# A minibinder against a Deinococcus glyoxalase

The target is a glyoxalase from Deinococcus, or possibly one domain of it. The site spans a strand, the loops around it and parts of the neighboring helices.

Target sequence: MTLLSGFDHMTIQAPHGYQSQARAFFGTFLELPELAHPPVVTERGGLWFGLLDGRQLHIAVCEPFAPLDIGHPALRCTDLDAVLARAAEYGVVAMPDTLLSPLRRAFLSDPWGNRLEIIERP

Starting binder, 68 residues: MKEYTLKIGVPDFPNPEDPDLVSVQYAVQEQDLDSPDGKIRLLFMRNIWVPADKADEVKALLREELKV

Backbone model:
Amino acid sequence: MTLLSGFDHMTIQAPHGYQSQARAFFGTFLELPELAHPPVVTERGGLWFGLLDGRQLHIAVCEPFAPLDIGHPALRCTDLDAVLARAAEYGVVAMPDTLLSPLRRAFLSDPWGNRLEIIERP
Amino acid sequence: MKEYTLKIGVPDFPNPEDPDLVSVQYAVQEQDLDSPDGKIRLLFMRNIWVPADKADEVKALLREELKV
Repeated sequence: MTLLSGFDHMTIQAPHGYQSQARAFFGTFLELPELAHPPVVTERGGLWFGLLDGRQLHIAVCEPFAPLDIGHPALRCTDLDAVLARAAEYGVVAMPDTLLSPLRRAFLSDPWGNRLEIIERP
Repeated sequence: MKEYTLKIGVPDFPNPEDPDLVSVQYAVQEQDLDSPDGKIRLLFMRNIWVPADKADEVKALLREELKV
């Protein structure tokens, strides 16, 4: 038995007024379900999205906002080529990276410049 | 020897509170042609919001300033 059992969620930051863009990017483009959250989260301007494994992505308002230089979450997909094709369909820049070959991965940016890493784990 | 590639995109995301703005995304990748696998890494990526009628001008400025 270990002291910690796993990730529960990751929080990323966004500027005031981000909610419609987050729903478009994370909800529609990345197809993450929007989760219900307590009123205190709503009052602070937060949004929560679900992942298939039960972990969550949370978004919180930060003013002033600036994206991190290097810190970022990594999300799994089963078919990276499908993610890349969808990014092209939406005009989203997706940047494949082979530094960790044979592991397949690519980077995306959310609407406010947060880096996202997408790792293929069939 | 290293080779650089610039990618620019204008994603089609709805913004009902400010329909006059579009997102312009851009990124530069580096390929190390001297590495055995021709390794590719992301150097940086950015996202900016600009007036829709300025998007082409901004893309042209990015291509000129980032000459890759």

The binder lays its strands over target M95 and F107, pairs its backbone with target T98 and L99, and sets its loop residue F13 among target A24, F25, F29, Y90 and V92. All structures and binding effects here are computed, not measured. Each round makes one swap in the parent sequence, the best binder so far.

## The binder's strands

G9A adds a methyl group in the first strand, where glycine grazes target G91 and V93. With it introduced, predicted affinity falls, and the glycine stays. The model cannot place this variant reliably, so there are no new contacts to explain the loss.

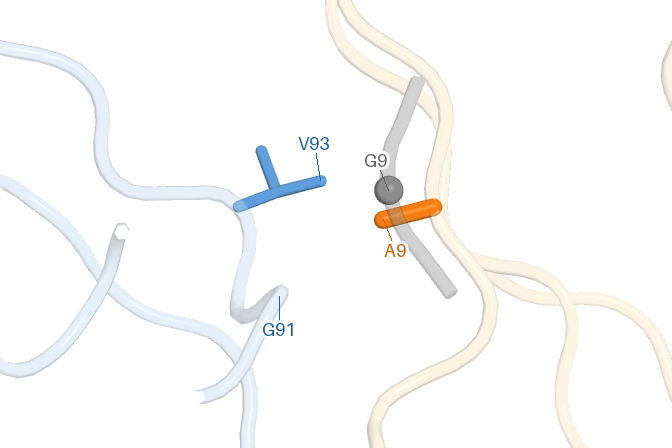
G9A, with the old residue in gray, the new one in orange, and target G91 and V93 in blue. Each close-up shows one of several predicted models, with close polar atoms joined by dashes; a bond that most other predictions lack is treated as absent in the text.

R41Q replaces a third-strand arginine that rests against target L99. The swap probably makes no difference to modelled binding and is not kept. Glutamine only brushes target D97 and L99, which suggests that the arginine's charge and packing contribute little.

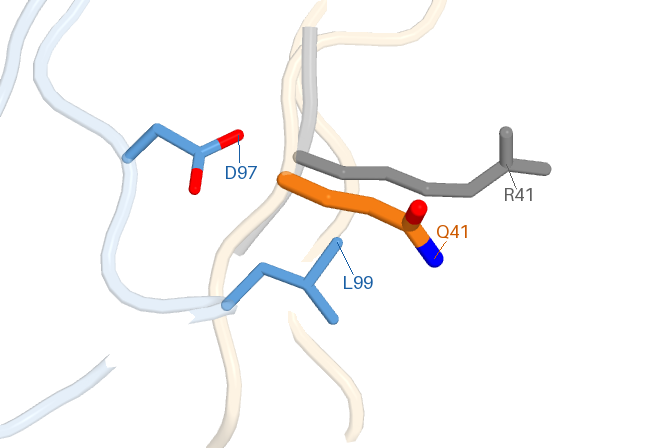
R41Q beside target D97 and L99.

Further along that strand, F44Q removes a ring that just reaches target R115. When it is applied, binding is expected to persist unchanged, so the parent sequence stands. Glutamine finds no lasting partner, and a new backbone hydrogen bond between binder V10 and target G91 brings no evident benefit.

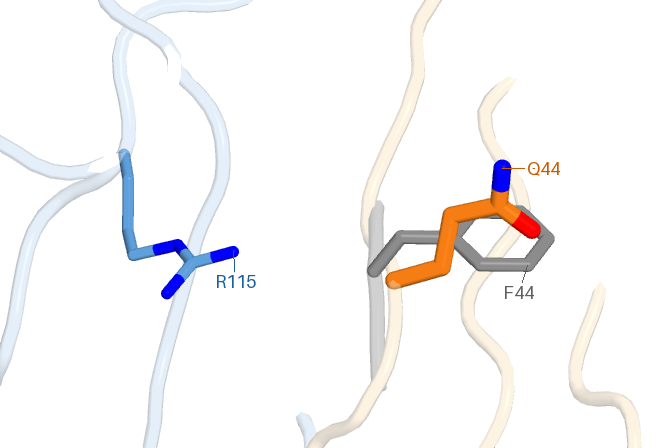
F44Q beside target R115.

N47T changes a third-strand asparagine that skims the target from S109 through G113. With threonine in place, predicted affinity rises sharply, and the swap enters the parent sequence. Threonine makes the same light contacts apart from target W112, so they do not explain the gain. Its β-branched side chain favors an extended backbone and may steady the strand.

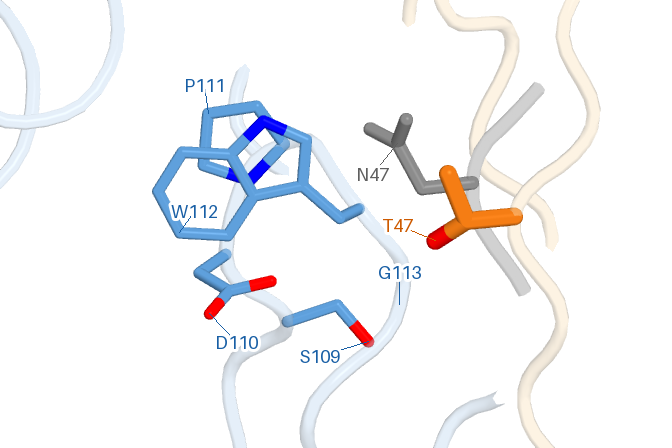
N47T with target S109, D110, P111, W112 and G113.

## The binder loop beside target Y90

P11L replaces a loop proline seated on target G91 and V92. The swap is predicted to impair binding and is dropped. Leucine keeps target V92 but trades G91 for P111. Proline restricts the backbone, so it may hold this loop in a useful shape.

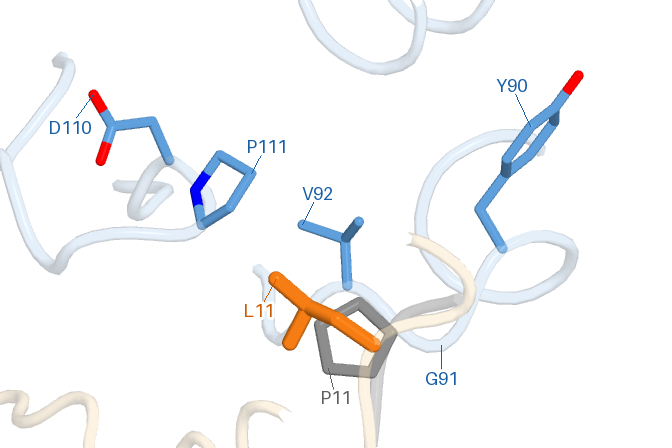
P11L with target Y90, G91, V92, D110 and P111.

Next door, D12K reverses the charge of a residue in glancing contact with target Y90. When it is applied, modelled binding strengthens, and the swap is carried forward. K12 lies against target Y90, pairs with its backbone and hydrogen-bonds to the backbone of target E89. These gains plausibly outweigh the lost packing between binder M45 and target S109, and a positive charge should suit the end of a helix bearing a glutamate.

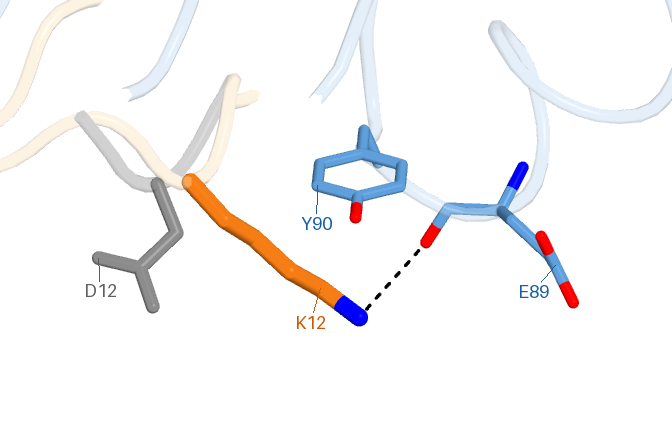
D12K beside target E89 and Y90.

## Around target S109

M45Q puts an amide in the third strand, where methionine leans on target F107 and L108. With it introduced, computed affinity holds steady, and methionine is retained. Glutamine hydrogen-bonds to the target's L108 backbone, S109 and R115, and also lies along that arginine. Polar contacts seem to repay the hydrophobic ones given up.

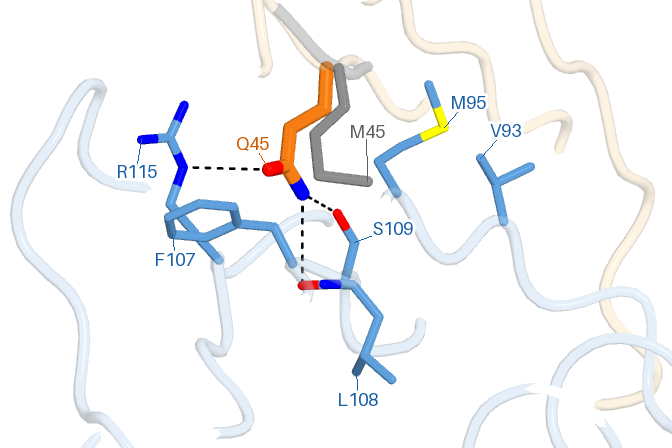
M45Q with target V93, M95, F107, L108, S109 and R115.

Q25K alters a second-strand glutamine that sits on target V93 and hydrogen-bonds to the target backbone at V93 and S109. The swap is predicted to impair binding severely and is discarded. Lysine still touches target V93 and bonds to S109 and the D110 backbone, but the bonds to the V93 and S109 backbone are gone, and binder W49 loses its hold on target P111. An amide can both donate and accept hydrogen bonds, which probably suits this exposed backbone better than a charged group that only donates.

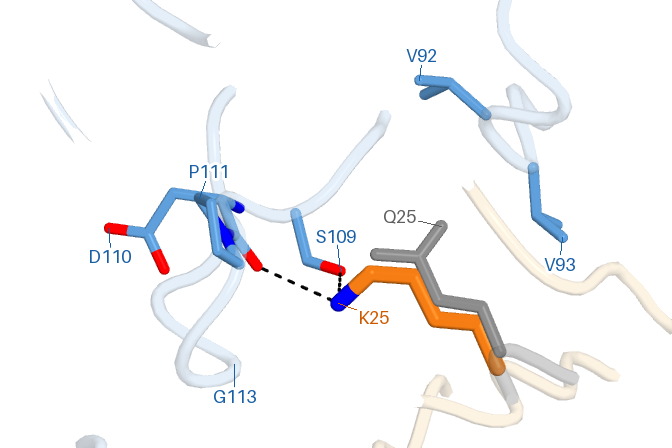
Q25K with target V92, V93, S109, D110, P111 and G113.

## The binder loop and second strand

P11I returns to the proline on target G91 and V92. When it is applied, binding is expected to weaken greatly, so proline stays. Isoleucine packs only against target P111, while binder F13 loses target V92 and binder W49 loses target P111. New contacts from binder E17, S23 and M45 do not compensate. Branching so near the backbone may push the loop off its seat.

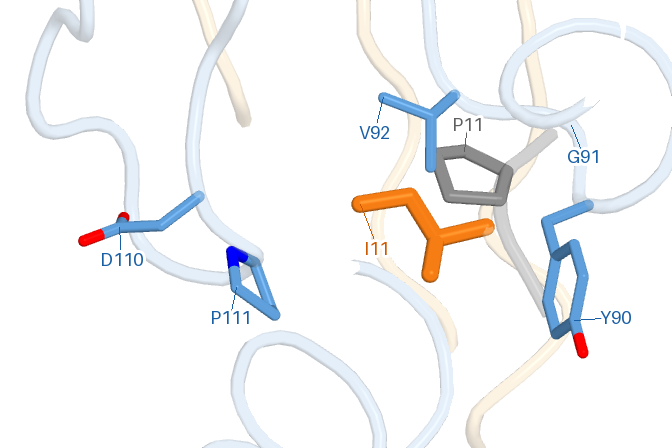
P11I with target Y90, G91, V92, D110 and P111.

F13R removes the ring nestled among target A24, F25, F29, Y90, V92 and P111. With arginine introduced, predicted affinity holds steady, and the swap is not adopted. Arginine lies against target Q21 and P111, and the loop rearranges. Binder P11 leaves target V92 and binder K12 loses its hydrogen bonds, while binder V10, P14 and P16 pick up target G91, Q21 and P15, respectively. This alternative seating may offset the loss of the ring.

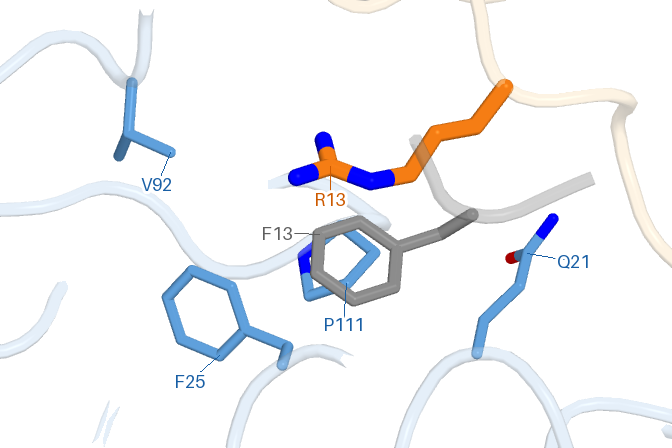
F13R with target Q21, F25, V92 and P111, the old binder laid onto the new pose.

Q29S shortens a second-strand residue that rests on target M95. The swap probably improves binding, by this prediction, and joins N47T and D12K in the parent sequence. Serine only grazes target M95, and binder W49 loses its packing against target P111, so the contacts offer no clear reason for the gain.

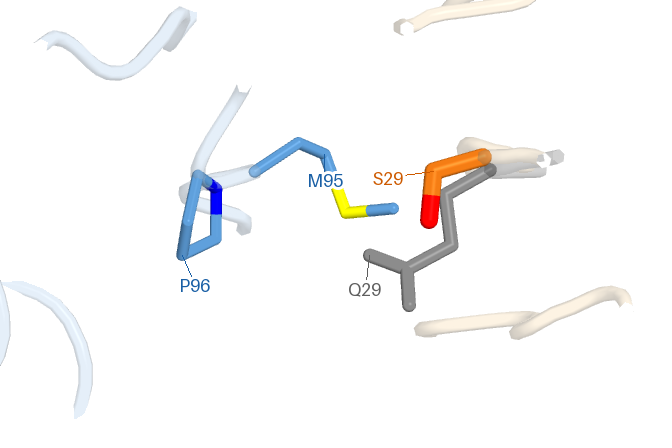
Q29S beside target M95 and P96.

P14I replaces another loop proline, one in faint contact with target Q21. When it is applied, computed binding weakens sharply, and the parent sequence is unchanged. Isoleucine makes no stable contact, and binder F13 loses its backbone bond to target Q21 and its packing on target P111. Binder I40 and W49 gain packing on target T98 and Q21, evidently too little to compensate. The proline likely serves to position its neighbor.

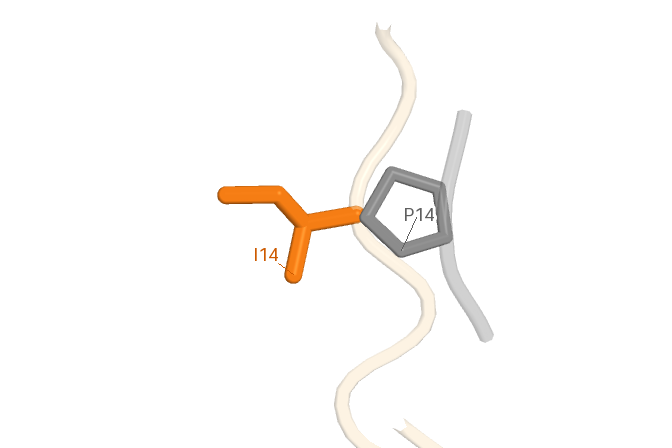
P14I, with no target residue close enough to be drawn.

P11L is now tried in a parent sequence carrying D12K and Q29S, with the proline still on target G91 and V92. With leucine introduced, predicted affinity holds steady, and the swap is not kept. Leucine again meets target V92 and P111. This time binder K7, S23 and T47 gain contacts with target V93, P111 and W112, respectively, while binder I40 loses its backbone bond to target L99. The cost of giving up this proline apparently depends on both the replacement and the surrounding sequence.

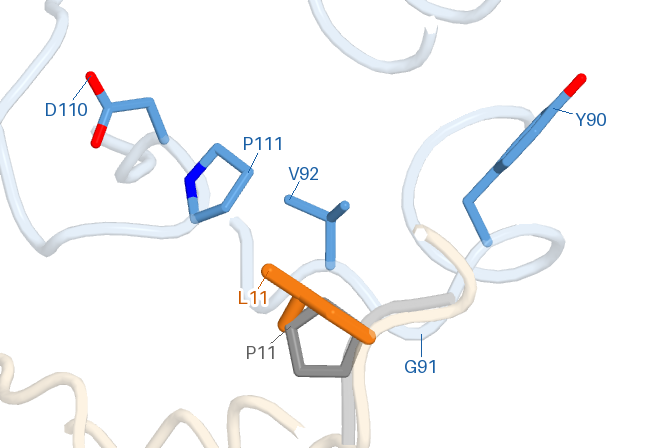
P11L among target Y90, G91, V92, D110 and P111.

## The strands over target M95 and F107

M45Q is repeated with Q29S present, the methionine still lying on target F107 and L108. It is expected to make no difference to binding, and methionine remains. Glutamine again bonds to target S109 and R115 and rests along the arginine, though without the bond to the target L108 backbone. It still looks like an even trade.

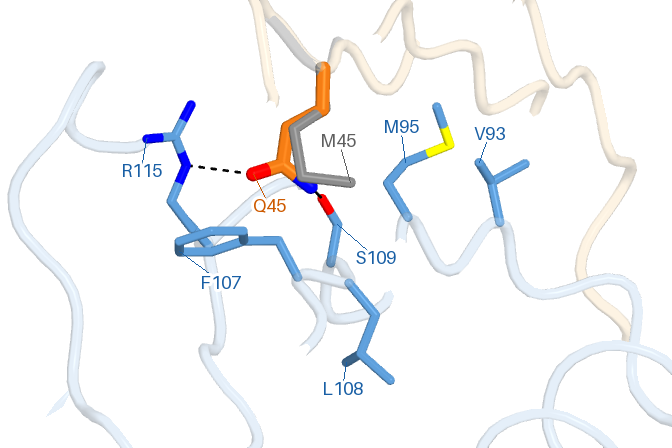
M45Q among target V93, M95, F107, L108, S109 and R115.

M45V exchanges that methionine on target F107 and L108 for a short, branched residue. When it is applied, modelled binding weakens greatly, and the swap is rejected. Valine merely brushes target S109 and R115. Binder T47 gains a bond to target S109, but binder Q25 loses one to the target D110 backbone, and binder R46 comes near the like charge of target R115. Since glutamine is tolerated, reach seems to matter more here than hydrophobicity.

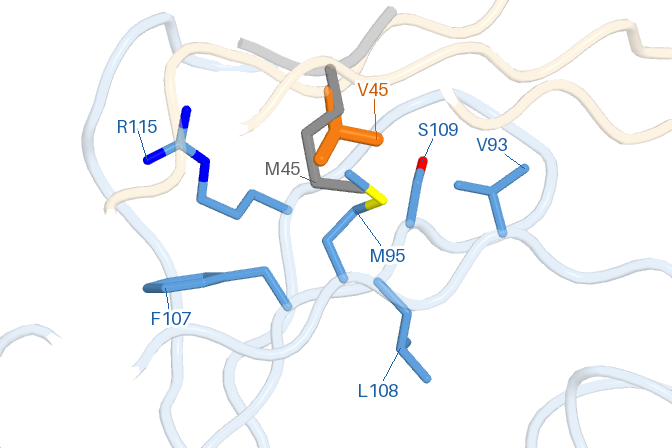
M45V with target V93, M95, F107, L108, S109 and R115.

T5I changes a first-strand threonine that lightly touches target M95. With isoleucine introduced, predicted affinity rises, and the swap is kept. The contact with target M95 stays marginal and does not explain the gain. A more hydrophobic, strand-favoring residue may stabilize the binder's own sheet.

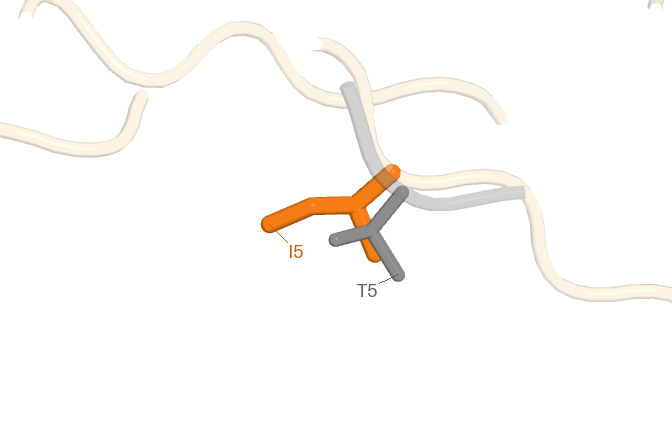
T5I, with no target residue near enough to be drawn.

## The whole interface

The best design carries T5I, D12K, Q29S and N47T. It is predicted to bind far better than the starting binder, and its interface is modelled with confidence.

Final sequence: MKEYILKIGVPKFPNPEDPDLVSVQYAVSEQDLDSPDGKIRLLFMRTIWVPADKADEVKALLREELKV

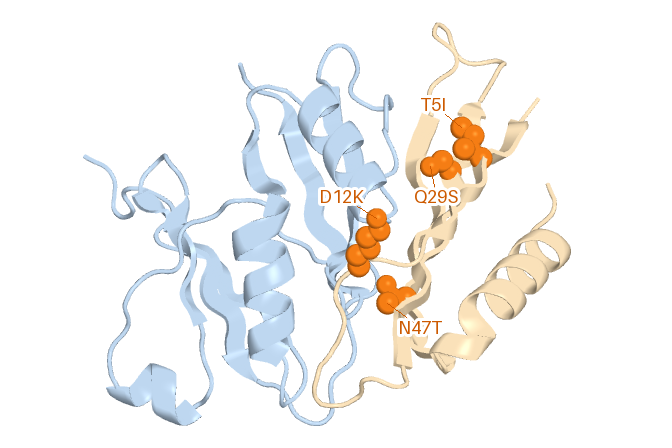
The final complex, with the target pale blue, the binder pale orange and the side chains that differ from the start as orange spheres.

The predictions favor a binder that engages this target's exposed backbone. Binder I40 pairs with target T98 and L99, a lysine at binder position 12 holds target E89 and Y90, and a glutamine at 25 bridges target V93, S109 and D110. Around these bonds, binder K7, A27 and L42 cover target M95, and binder F13 fills the aromatic patch, although arginine is tolerated there with a rearranged loop.

Elsewhere in the binder, they favor a long side chain at 45, either methionine or glutamine, and prolines at 11 and 14, probably for the shape they give the loop. Threonine at 47, serine at 29 and isoleucine at 5 are preferred despite making little contact. They argue against alanine at 9, lysine at 25, valine at 45 and isoleucine at 11 or 14, while leucine at 11 is neutral at best.